User: How does this nanobody sit on its target, a DUF6961 family protein from an unclassified Novosphingobium?

Target: MSPRPILDMQMTENRHLWACALEVERQHGEDASSFALQRANELEALGAFEGARAWRAIHLRIGVLGAGGDCAWQ

Starting nanobody: QVQLQESGGGLVQPGGSLRLSCAASGSISSILYSGWYRQTPGNQRELVATIRGSGRTNYADSLKGRFTISRENAENTVYLQMNSLKPEDTAIYYCKYYVLLPGGPVEYYWGQGTQVTVSS

Reply: The structures and binding effects here are computed, not measured, and may be mistaken. Numbering is sequential along each chain, with no antibody scheme.

The nanobody covers a mostly helical surface. Its Leu32, Tyr98 and Val106 gather around target Trp18, while its Arg52, Ser54 and Arg56 in CDR2 meet target Glu25. CDR3 also reaches target Asn14 and Arg15, and binder Tyr33 rests against Gly68 in a target loop.

User: What does Arg52→Leu do to the binder?

Reply: It is predicted to be harmful. Arg52 forms a salt bridge with target Glu25 and lies against target Leu65. Leucine cannot pair with the charge, a plausible cause, though the candidate has no reliable placement to inspect. The starting design remains the baseline.

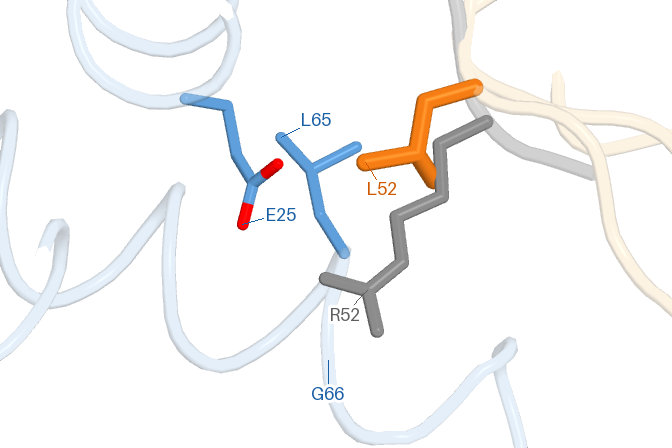
Arg52→Leu is shown with the old side chain in gray, the new one in orange, and target Glu25, Leu65 and Gly66 in blue. These views use one predicted model apiece and draw its polar contacts as dashes; the discussion ignores those that don't recur across predictions.

User: What about Ser30→Ala, Leu32→Val and Tyr33→Arg together?

Reply: This candidate is predicted to bind far more weakly and is dropped. In the baseline, these CDR1 residues respectively graze target Leu22, press against Trp18 and rest on Gly68. Their replacements cannot be placed with confidence, and no single mutation can be blamed.

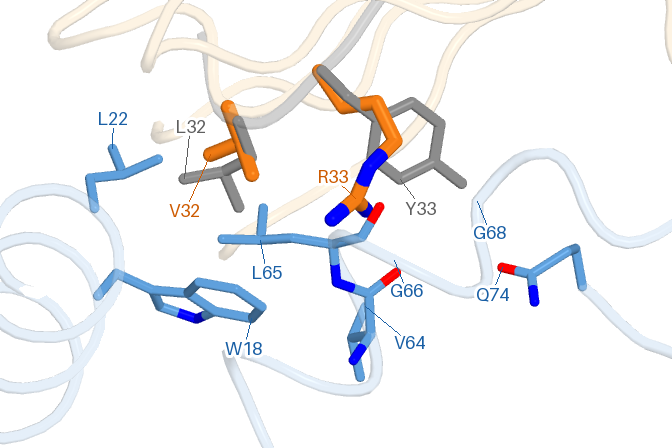
Tyr33→Arg and Leu32→Val are overlaid on the baseline pose near target Trp18, Leu22 and Gly68.

User: And Ser29→Trp, Leu32→Val and Val106→Ile?

Reply: The set is predicted to be very harmful, so the baseline stands. Ser29 only brushes target Arg15, but Leu32 and Val106 both touch target Trp18. Reshaping two neighbors of that ring may spoil the fit, although no dependable structure emerges and the bulky new tryptophan could also matter.

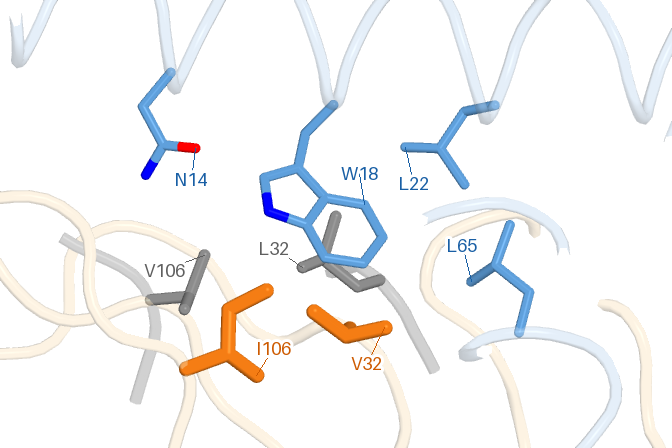
Leu32→Val and Val106→Ile appear with target Asn14, Trp18, Leu22 and Leu65.

User: How does Tyr33→Lys fare?

Reply: It is predicted to bind more tightly and becomes the baseline. Where tyrosine rests on target Gly68, lysine forms a salt bridge with target Asp70, touches Leu65 and hydrogen-bonds to its backbone. A flexible, positive side chain seems to suit these oxygen atoms, outweighing the loss of hydrogen bonds from binder Tyr37 and Asn58 to the target backbone.

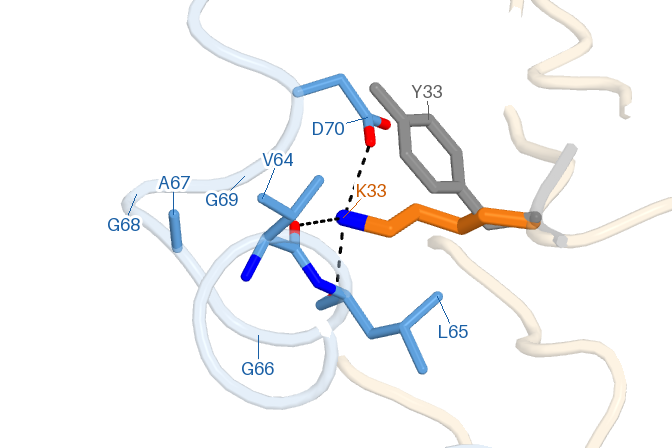
Tyr33→Lys is shown beside the target stretch from Val64 to Asp70.

User: With Lys33 in place, what does Arg52→Leu do?

Reply: The candidate is predicted to bind more weakly, and arginine stays. Leucine still touches target Glu25 and Leu65, but the salt bridge disappears, as do hydrogen bonds from binder Ser54 to target Glu25 and binder Arg56 to target Gly29. Packing alone apparently cannot replace this polar network.

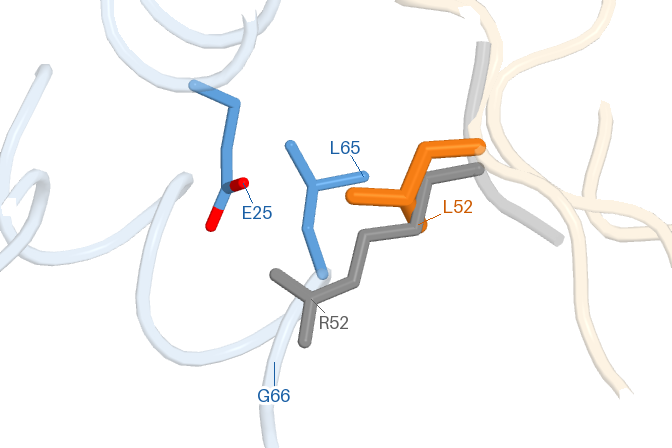
Arg52→Leu appears with target Glu25, Leu65 and Gly66.

User: What about Gly103→Tyr?

Reply: It is predicted to be harmless but to bring no real gain, so the baseline is unchanged. Glycine skims target Met11, and tyrosine settles against it. Extra contact does not automatically improve a design.

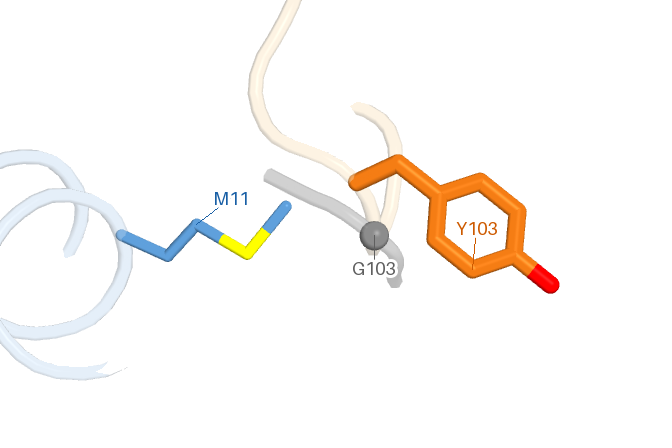
Gly103→Tyr is shown beside target Met11.

User: And Arg52→Trp?

Reply: This mutation is predicted to be very harmful and is discarded. Tryptophan lacks arginine's charge for target Glu25, and its rigid ring may fit poorly beside target Leu65. That is an inference, since the modelled arrangement is uncertain.

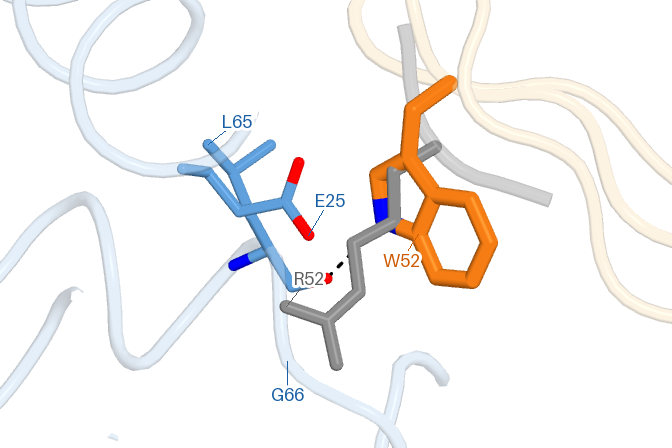
Arg52→Trp appears with target Glu25, Leu65 and Gly66.

User: What happens with Ser29→Tyr, Gly103→Asn and Gly104→Ser?

Reply: Together they are predicted to be helpful, and all three enter the baseline. Tyr29 lies against target Arg15, which serine hardly reaches. Asn103 only brushes target Met11 and Arg15, while Ser104 loses glycine's backbone hydrogen bond to target Asn14. Aromatic rings often pair well with arginine, making Tyr29 a possible explanation, but its effect is not isolated.

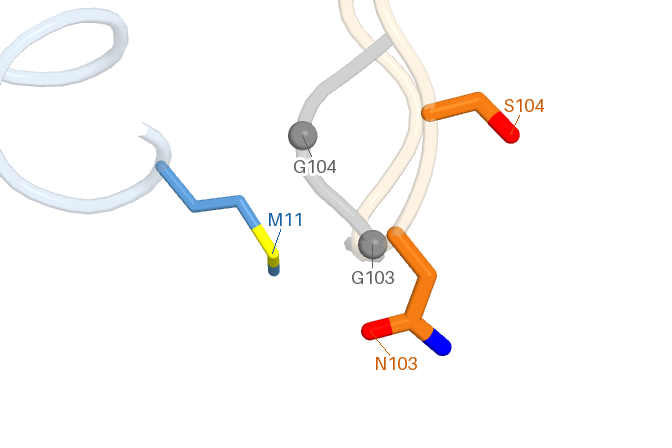
Gly103→Asn and Gly104→Ser are shown with target Met11.

User: What does Lys33→Thr do?

Reply: It is predicted to be harmless, with about the same result, so lysine stays. In this baseline, lysine pairs with target Asp70 and hydrogen-bonds to the backbone of Val64, Leu65 and Gly66. With threonine the nanobody shifts: Thr33 touches target Leu65 and bonds to the Gly68 backbone, and binder Tyr98 reaches target Gly69. These contacts may compensate for the lost salt bridge.

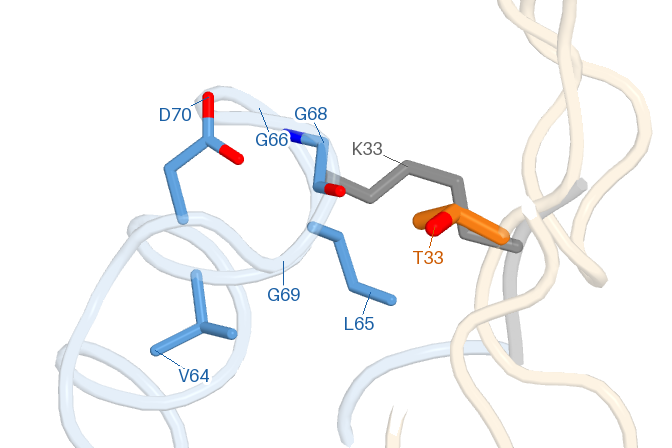
Lys33→Thr appears with target Val64, Leu65, Gly68 and Asp70.

User: How about Leu32→Asn?

Reply: This candidate is predicted to bind much more weakly and is set aside. Leucine offers a hydrophobic surface to target Trp18. The shorter, polar asparagine probably covers that ring poorly, though there is no trustworthy pose to confirm it.

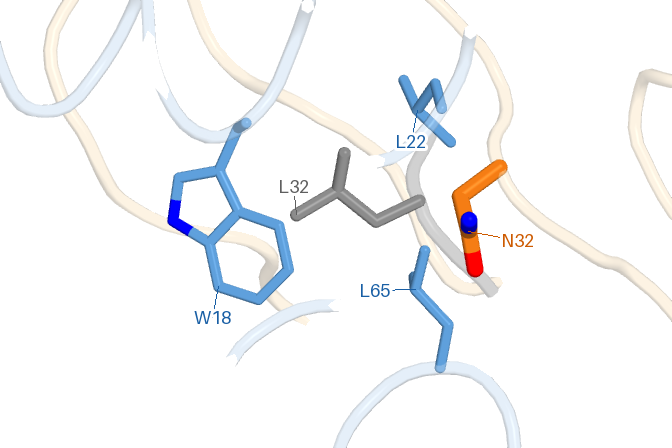
Leu32→Asn is shown with target Trp18, Leu22 and Leu65.

User: And Arg52→Leu on the present baseline?

Reply: It is again predicted to be harmful and is not kept. Leucine retains contact with target Glu25 and Leu65 but gives up the salt bridge and a hydrogen bond to the Leu65 backbone. Binder Lys33 and Arg56 also lose contacts, suggesting that Arg52 helps position its neighbors.

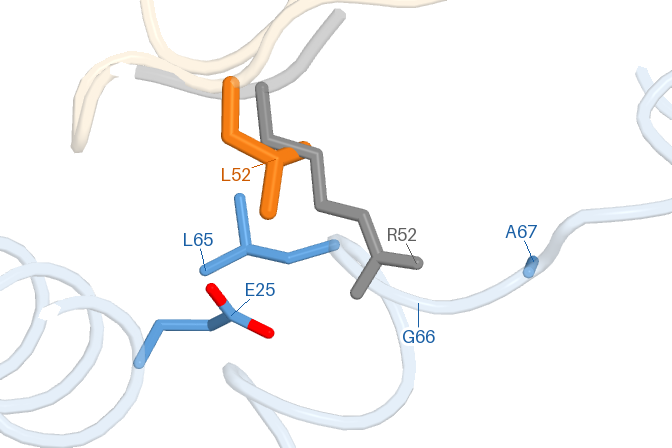
Arg52→Leu appears with target Glu25, Leu65, Gly66 and Ala67.

User: What about Leu32→Gln?

Reply: The glutamine candidate is predicted to bind more weakly, so leucine remains. Both residues touch target Trp18, and the contacts alone do not explain the difference. A polar amide may simply be a poorer partner for this part of the ring.

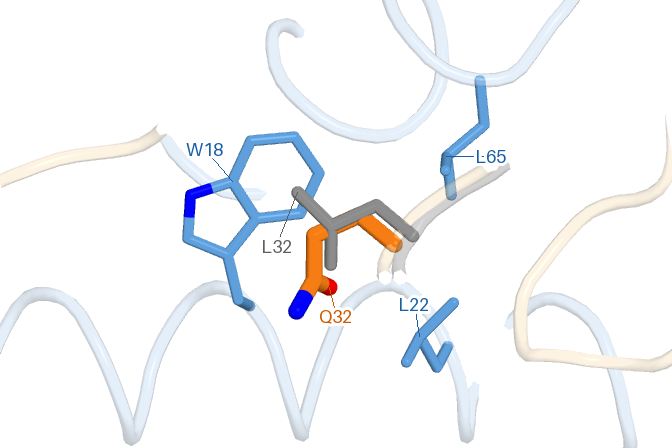
Leu32→Gln is shown with target Trp18, Leu22 and Leu65.

User: How do Arg56→Asn, Leu100→Pro and Tyr108→Asp fare?

Reply: They are predicted to be very harmful as a group and are dropped. Arg56 bonds to target Glu25 and Gly29, Leu100 touches target Arg15 and Trp18, and Tyr108 has no lasting target contact. The candidate cannot be placed reliably. A lost salt bridge or a proline-distorted CDR3 could be responsible, but the effects cannot be separated.

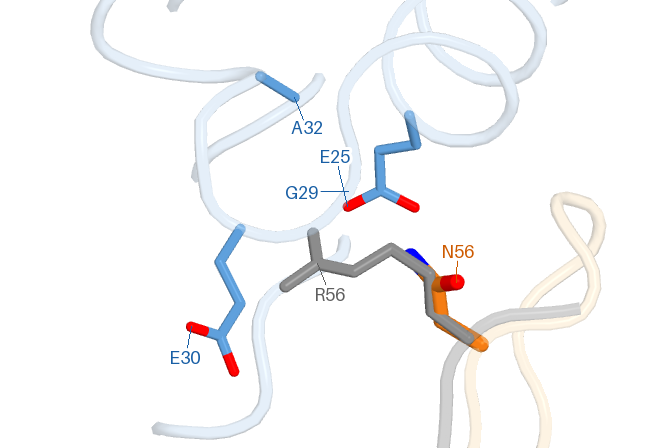
Arg56→Asn appears with target Glu25, Gly29, Glu30 and Ala32.

User: What does Gly53→Ser do?

Reply: It is predicted to bind far more weakly, and glycine stays. Both residues only graze target Leu22, but binder Ser54 loses its packing against target Leu22 and Glu25, and binder Arg56 loses its hydrogen bond to target Gly29. A new contact between binder Asn58 and target Ala67 does not appear to compensate. Glycine may allow a backbone shape that seats CDR2.

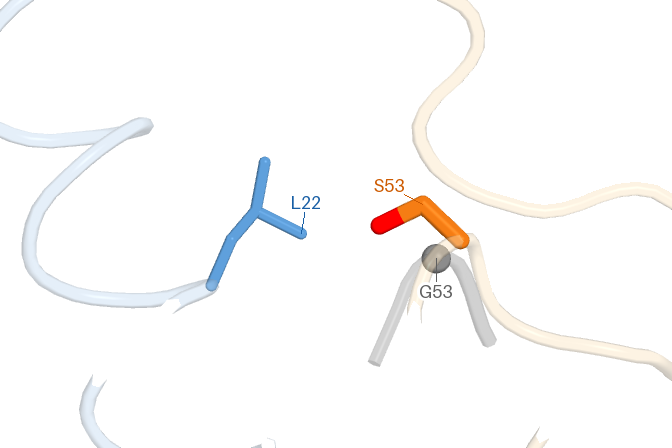
Gly53→Ser is shown beside target Leu22.

User: And Val106→Gln?

Reply: This mutation is predicted to be helpful and joins the baseline. Valine simply leans on target Trp18. Glutamine keeps that contact and adds hydrogen bonds to target Asn14 and Trp18, while binder Tyr98 gains contact with the ring. The amide finds polar partners here, which may explain why glutamine suits binder position 106 better than position 32.

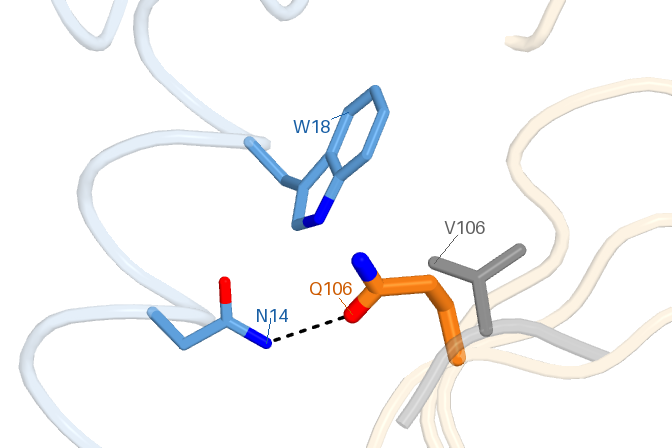
Val106→Gln appears with target Asn14 and Trp18.

User: What about Ser34→Tyr, Tyr98→Phe and Pro102→Arg?

Reply: The combination is predicted to bind more tightly and becomes the baseline. Phe98 keeps tyrosine's contacts with target Trp18 and Val64 and adds Leu65. Arg102 preserves the backbone hydrogen bond to target Arg15, and position 34 has no persistent target contact either way. Binder Lys33 and Tyr37 lose hydrogen bonds to target Val64 and Asp70, respectively. Better hydrophobic packing by Phe98 is plausible, but the credit belongs to the set.

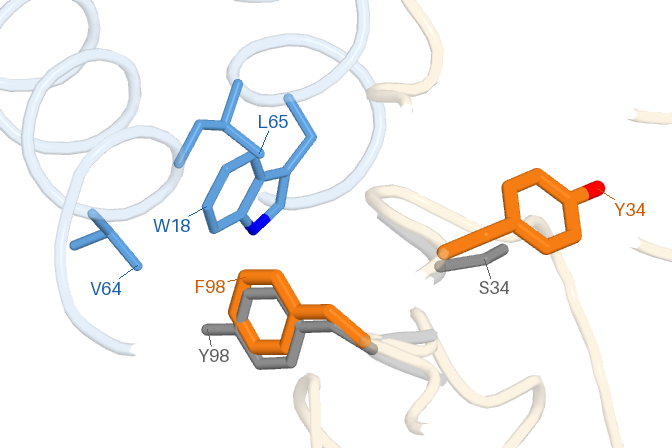
Tyr98→Phe and Ser34→Tyr are shown with target Trp18, Val64 and Leu65.

User: How does Gly53→Asp fare?

Reply: It is predicted to be harmful, leaving the baseline as it is. Aspartate makes fuller contact with target Leu22, and binder Lys33 regains its bond to target Val64, but binder Arg56 loses its salt bridge with target Glu25. As with serine, adding a side chain seems to disturb CDR2, and a negative charge near Glu25 may contribute.

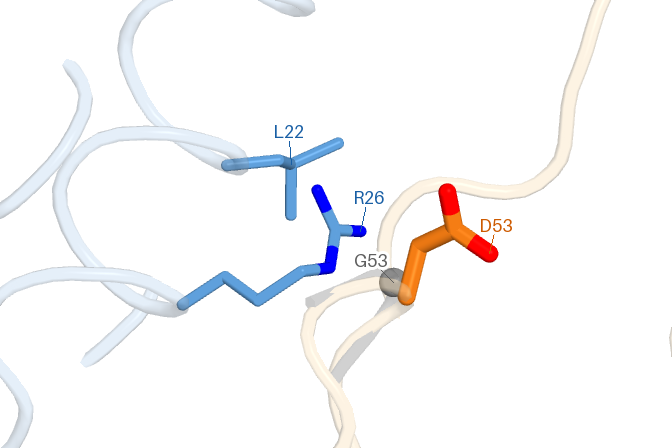
Gly53→Asp appears with target Leu22 and Arg26.

User: Which design is best overall?

Reply: It is the one carrying Ser29→Tyr, Tyr33→Lys, Ser34→Tyr, Tyr98→Phe, Pro102→Arg, Gly103→Asn, Gly104→Ser and Val106→Gln. It is predicted to bind far more tightly than the start, with a confidently modelled interface.

Final nanobody: QVQLQESGGGLVQPGGSLRLSCAASGSIYSILKYGWYRQTPGNQRELVATIRGSGRTNYADSLKGRFTISRENAENTVYLQMNSLKPEDTAIYYCKYFVLLRNSPQEYYWGQGTQVTVSS

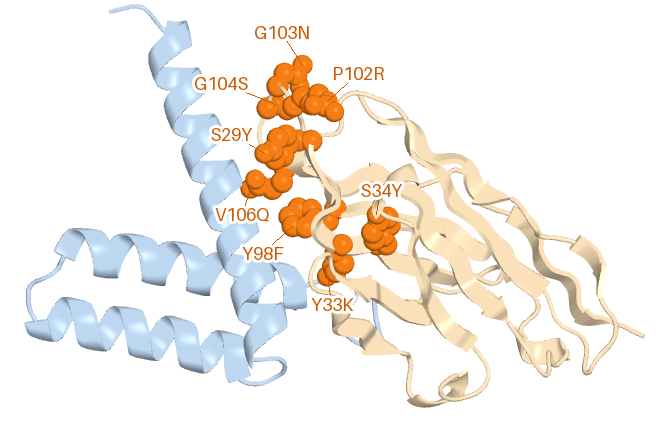
The whole final complex shows the target in pale blue and the binder in pale orange, with side chains that differ from the start as orange spheres.

User: What does this target want from a binder?

Reply: The predictions favor hydrophobic cover for target Trp18, supplied by binder Leu32, Phe98 and Leu100, with Gln106 hydrogen-bonding to that ring and to target Asn14. At target Glu25, they favor positive charge and hydrogen-bond donors from binder Arg52, Ser54 and Arg56, with glycine kept at 53.

Binder position 33 does well with a donor to the target backbone around Leu65 to Gly68: lysine also reaches target Asp70, though threonine fares similarly. Binder Tyr29 against target Arg15 looks useful, but like Phe98 it is supported only as part of a group.

The predictions argue against leucine or tryptophan at binder position 52, polar amides at 32, and serine or aspartate at 53. They favor adding contacts while leaving the Trp18 packing and the Glu25 network intact.